# Design review: a minibinder for the TipAS antibiotic-recognition domain

The target was a TipAS antibiotic-recognition domain-containing protein from Actinomycetes.

Target sequence: MSMFEPTAHHQDFNRRDEKYDEYRAGHELIAKNLADLLRAGKEISDPDVQFWIGKHYAFVCQFWTPNKVAYKSLALTYIMDPAFNATYEAFEPGLAKFIQTAINIWANANLE

Starting binder sequence: GRPRLNLREAMRRAARGEDAEGEMPAPLDSVLVFRVRRDPEDPRRVVIESFKEAPDGTLSPLFTLREPAPPPQ

Co-folded model of the target and the binder:
């Protein structure tokens, strides 16, 4: 990939480095799979949907270990923040709400 | 400003009384920014204020949590 050393702006590098690109790619894989399930007409409680929510939780656990309230609060931003909402809607219409409601079910079943 | 940390590490610093900022990736090139401090009402907890950071650096508030401090390593 790059043959160059990073520039003198290393202090911003966590947001723009290769590690953040990997995190975003992992998140996009999760979103794509959930979008496919929504498109296939699966319900939020379907075991395949809940499996991919578990993968989403594992992704979040790279950064901290949210409890039930914290995870639901994060999920609510997918509805309430216009930019976050638009990201999910670009994968499939209705995906933001699908994920948010599937997270509520998962969090109730798996977290304190 | 202070360098930003993984949120888990920011929580550890806050549990020691060191106000800290954390971050994690968010959709659409966004970043979630967390300002973390010890809970003044319960020192075994931390207060986490979360924000979306716009490309120009503007922070918009999202939610606030009170969570148990992470255990010492």

All structures and changes in binding described here were predicted by computation, and none was measured.

## The binder's strands and helix

When M24->E and E67->L were introduced, the predicted complex was far weaker. Binder M24, in strand 1, had rested against target F63 and W64, while binder E67, in strand 4, only grazed the surface. The mutant could not be placed reliably. A charge beside those aromatic rings may have been costly, but neither mutation was tested alone.

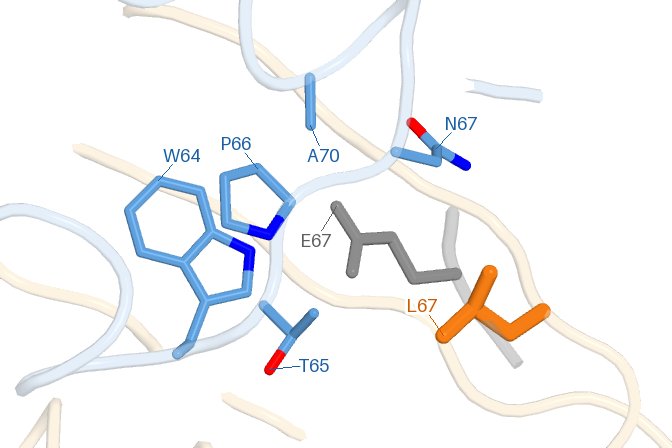
E67->L overlaid on the earlier pose, with the old side chain gray, the new one orange, and target W64, T65, N67 and A70 blue. Here and below, any dashes link polar atoms that lie close in one sampled model; only those that persist from model to model count as bonds in the text.

The mutant with S50->A and K52->R, both in strand 3, was predicted to be affinity-enhancing and became the baseline. Position 50 made no lasting contact in either form. Arginine kept lysine's salt bridge to target D81 and its packing against F84, and also reached A83 in a shifted pose. Its broader charged head may suit this patch, though the pair shares the credit.

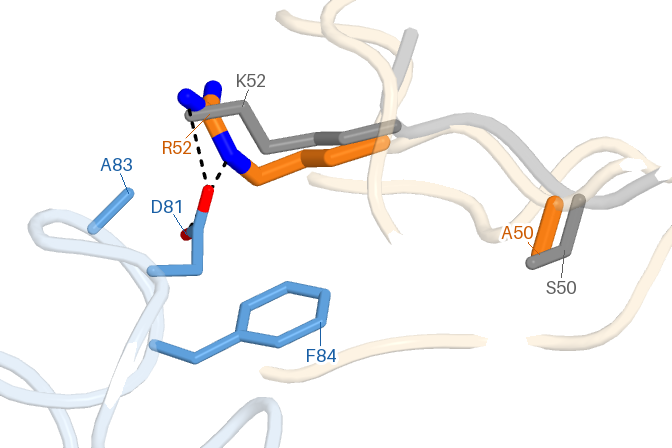
K52->R and S50->A, with target D81, A83 and F84.

The main point about L65->P was that it greatly weakened the modelled interaction. Leucine in strand 4 had touched target W64 and A70, whereas proline kept only A70. Proline also lacks a backbone amide hydrogen, so it may have disturbed the strand.

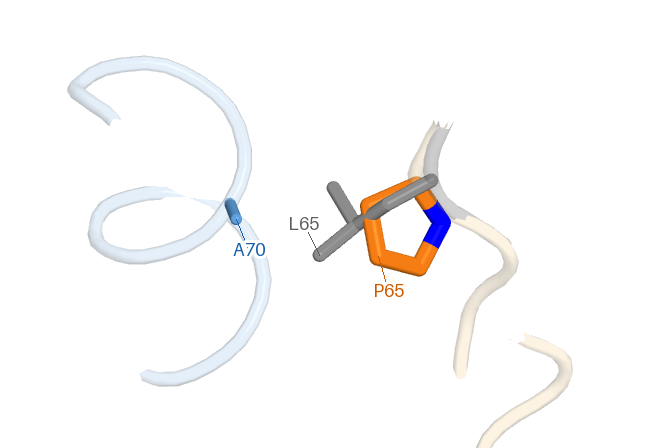
L65->P beside target A70, with the old binder overlaid on the new pose.

With L65->F, the computed complex was weaker. Phenylalanine still met target W64 and A70, but the pose moved and, as with proline, binder E67 lost its hydrogen bond to target N67. The site seemed to prefer leucine's particular shape.

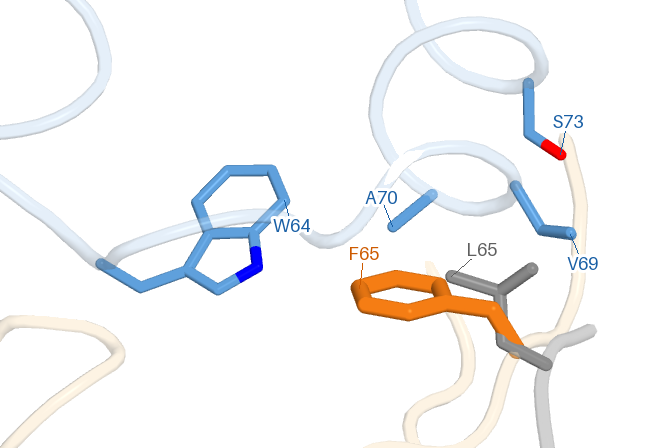
L65->F among target W64, V69, A70 and S73.

The pair R8->V and L62->F was predicted to be strongly affinity-lowering. From the binder's helix, R8 had hydrogen-bonded to target T65 and the backbone of C61 and F63, while lying against F63 and W64. Valine retained only the W64 contact. In strand 4, phenylalanine added target F84 to leucine's T77 and D81. The lost hydrogen bonds were the likelier cause, though the two effects were not separated.

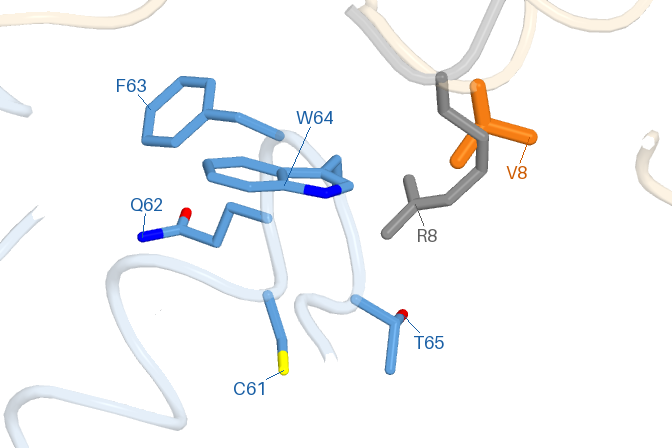
R8->V beside target C61, Q62, F63, W64 and T65.

L62->R weakened the predicted interaction. Arginine stayed against target T77 and replaced leucine's packing on D81 with a salt bridge. The pose shifted, and binder R52 left target A83. Since R52 already paired with that aspartate, a second positive charge may have competed with it.

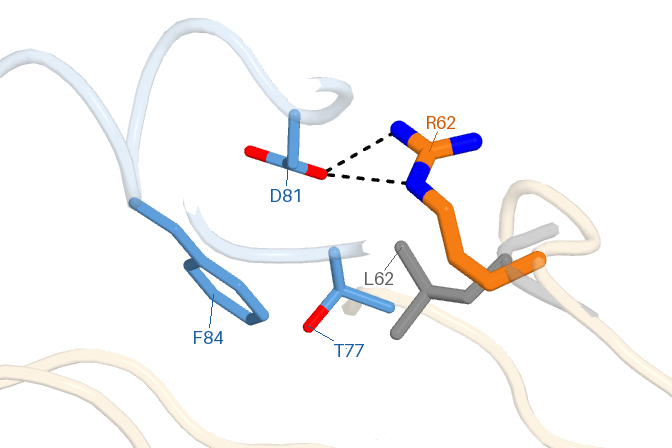
L62->R with target T77, D81 and F84.

When M24->Y was introduced, the modelled complex was much weaker. In the baseline, methionine lay against target V60 and F63. Tyrosine reached F59 and L74 as well, but the binder moved. Despite the added contacts, a rigid ring with a polar tip probably fitted this hydrophobic patch less well than a flexible chain.

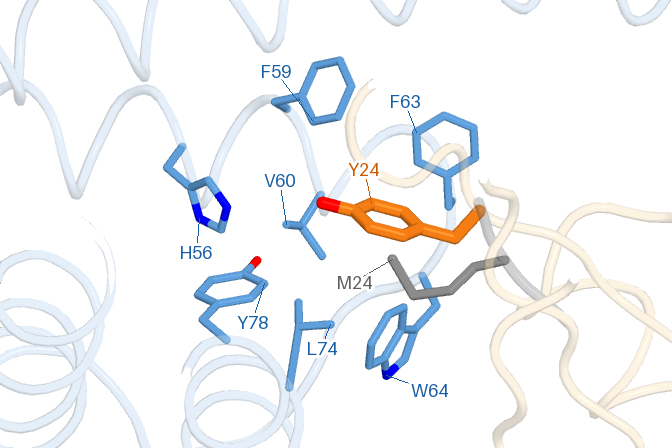
M24->Y among target F59, V60, F63, W64 and L74.

Mutant R8->Y was computed to be affinity-lowering. Arginine's contacts with target C61, F63, W64 and T65 all disappeared, and tyrosine settled against target H10 in an altered pose. This suggested that arginine's hydrogen bonds helped hold the helix in place.

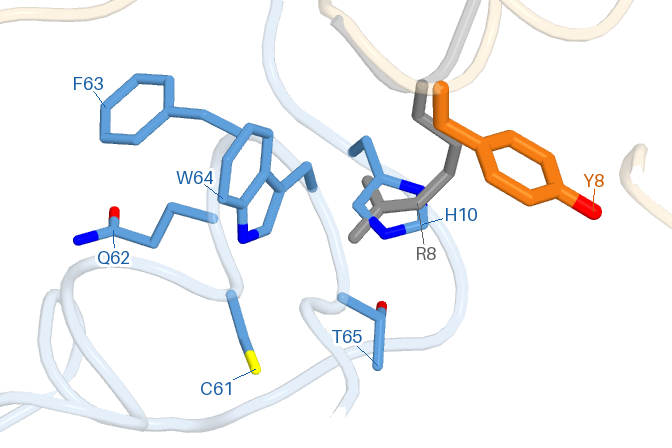
R8->Y with target H10 and the stretch from C61 to T65.

## Around target D81 to T87

The key result for L28->G was a much stronger predicted interaction, and this mutant became the baseline. The loop leucine had leaned on target T87, which glycine hardly reached. Nearby, binder P25 gained target F59 and binder P27 gained target Y78, although binder E23 lost its hydrogen bond to target Y20. Less bulk or a freer backbone may have let the prolines sit deeper among the aromatic rings.

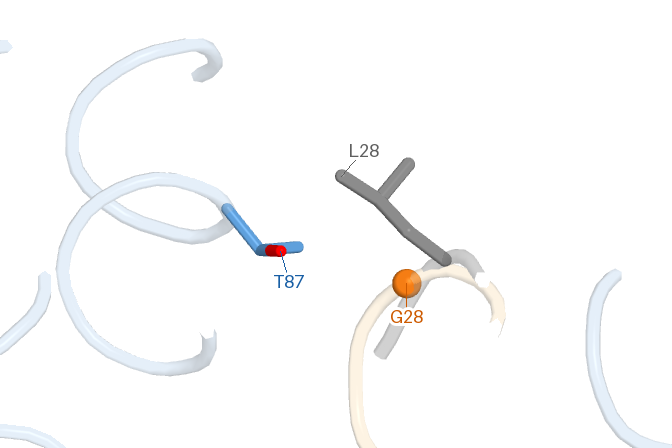
L28->G beside target T87.

With I48->L and R52->Y in strand 3, the predicted complex was far weaker. Binder I48 had made no steady contact, while R52 had engaged target D81, A83 and F84. No reliable pose emerged for the mutant. Losing the salt bridge was a plausible cause, but an effect of I48->L on the fold could not be excluded.

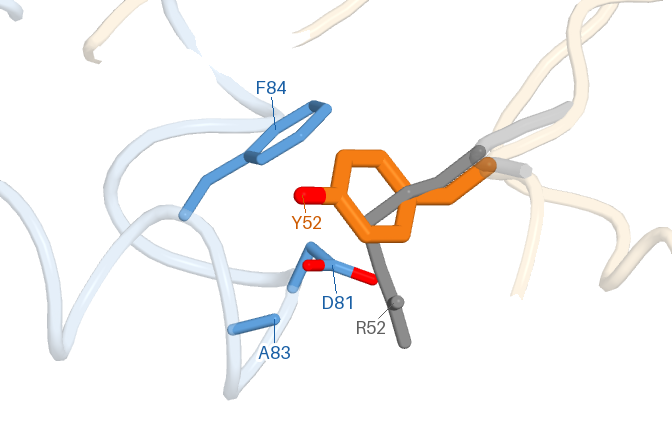
R52->Y overlaid on the earlier pose, with target D81, A83 and F84.

Mutant G28->Y was predicted to lower affinity sharply. Like glycine, tyrosine only brushed target T87, but binder P27 lost target Y78 and binder V31 lost target R15. As with leucine, a large side chain here appeared to hinder the seating of the neighboring proline.

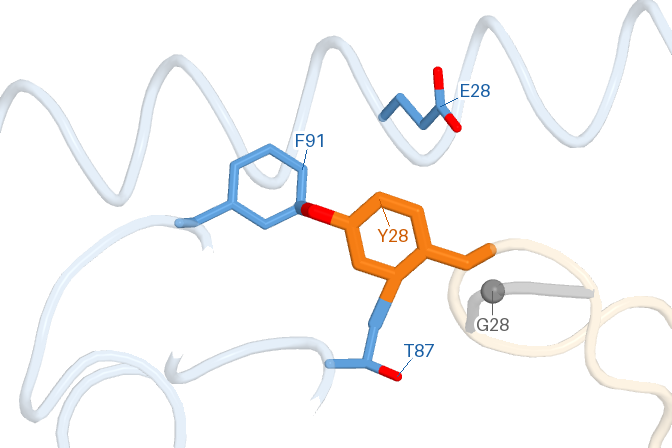
G28->Y with target E28, T87 and F91.

R52->F greatly weakened the computed interaction. Phenylalanine covered the same target residues as arginine, D81, A83 and F84, but could form no salt bridge. Binder M24, P25 and P27 also lost some of their packing. This single mutation pointed to a need for positive charge at position 52.

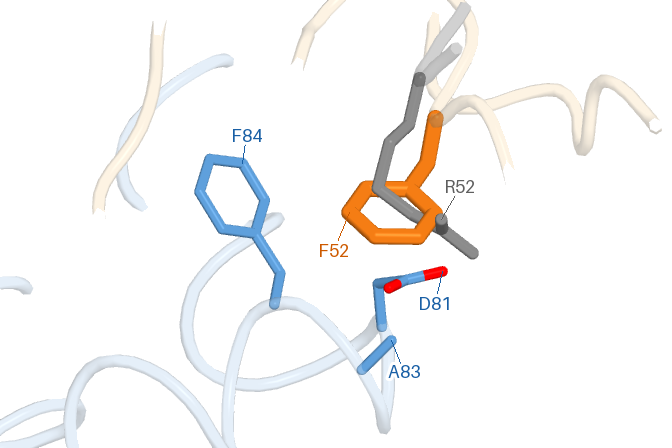
R52->F against target D81, A83 and F84.

## Strand 4 and the interface rim

When P55->F and F63->L were introduced into the binder, the modelled complex was weaker. Loop position 55 had no stable contact before or after. In strand 4, leucine kept target S73 and T77 but lost L74, so the smaller side chain may have covered that helix less completely.

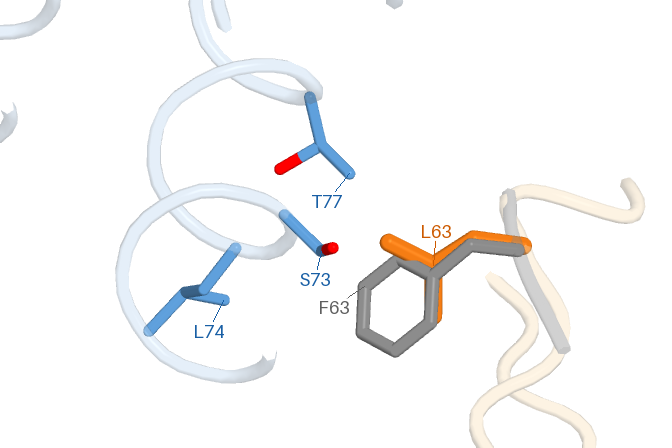
Binder F63->L with target S73, L74 and T77.

The mutant carrying E23->Q and L62->S was predicted to be affinity-lowering. In strand 1, position 23 exchanged a salt bridge with target R15 for packing against target F13. Serine at 62 merely grazed target T77, where leucine had covered T77, D81 and F84. Either loss could have been responsible.

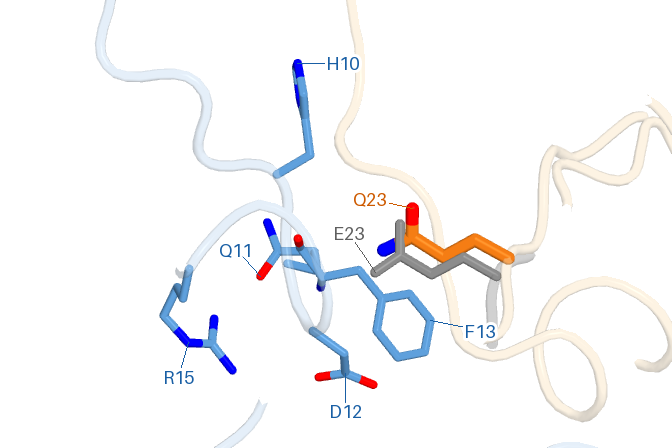
E23->Q near target H10, Q11, D12, F13 and R15.

P55->V left the predicted interaction essentially alone, and the baseline was kept. Neither loop residue held a contact with the target. The salt bridge from binder E53 to target R15 vanished while binder E23 regained its hydrogen bond to target Y20, suggesting that these polar contacts could be traded at little cost.

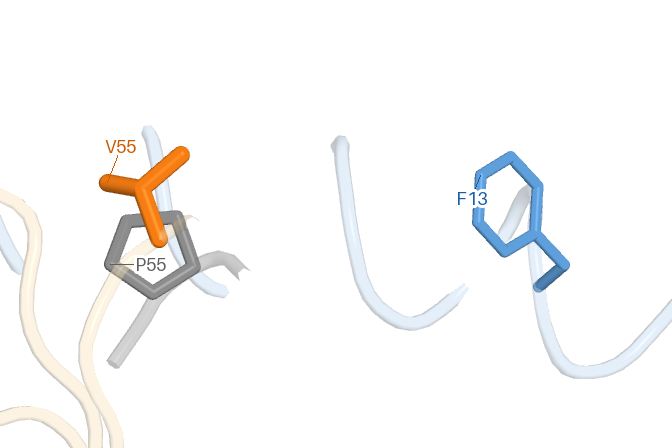
P55->V with target F13.

With binder mutations E53->T and F63->K, the computed complex was far weaker. Threonine in strand 3 gave up the salt bridge to target R15. Lysine kept only target S73, losing L74 and T77. Replacing a ring with a charge beside a hydrophobic residue probably hurt, but neither mutation was isolated.

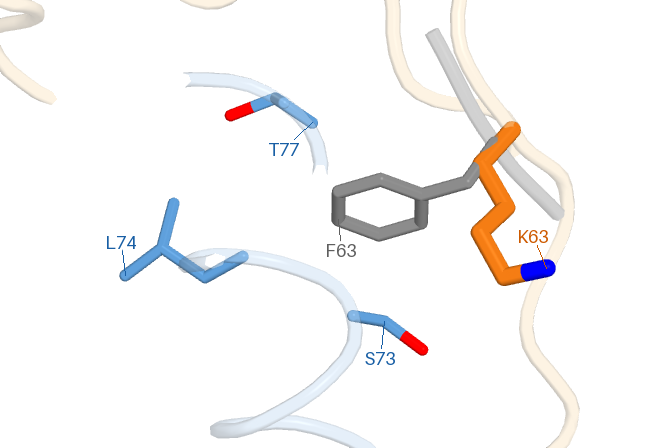
Binder F63->K with target S73, L74 and T77.

Mutant D29->A was predicted to be affinity-preserving and was not carried forward. The loop aspartate had no regular partner, and alanine only skimmed target R24, consistent with a position that contributed little.

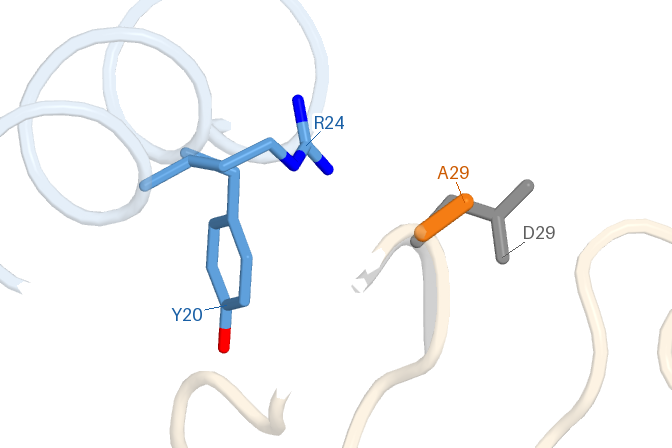
D29->A near target Y20 and R24.

## The whole interface

The best design carried L28->G, S50->A and K52->R. It was predicted to bind far better than the starting binder, and its interface was modelled with confidence.

Final binder sequence: GRPRLNLREAMRRAARGEDAEGEMPAPGDSVLVFRVRRDPEDPRRVVIEAFREAPDGTLSPLFTLREPAPPPQ

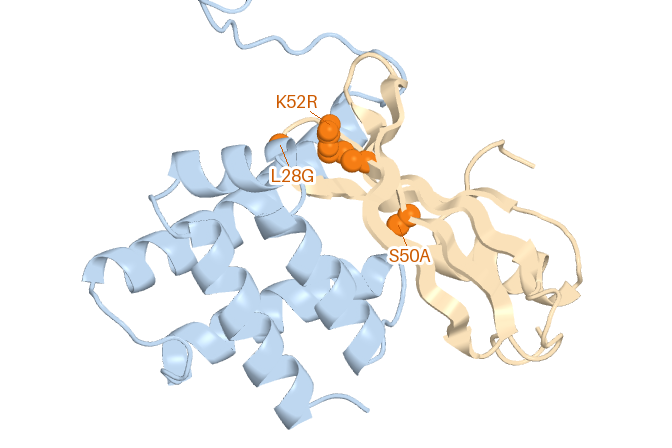
The final complex, with the target pale blue, the binder pale orange, and side chains that differ from the start as orange spheres.

The predictions favored two arginine anchors on the binder: R8, hydrogen-bonding to target C61, F63 and T65, and R52, pairing with target D81 while lying against A83 and F84. They also favored flexible, nonpolar M24 against target V60, F63 and W64, and glycine at binder position 28, with which P25 and P27 reached more of the target's aromatic rings.

Along strand 4, the preferred side chains were hydrophobic: L62 against target T77 and F84, binder F63 across target S73, L74 and T77, and binder L65 against target W64 and A70. The evidence for position 63 came only from double mutants. Binder loop positions 29 and 55 tolerated alanine and valine, respectively.

The predictions disfavored aromatic replacements at binder positions 8, 24, 28, 52 and 65, proline at 65, and an extra positive charge at 62. A larger side chain or an added salt bridge did not by itself improve predicted binding.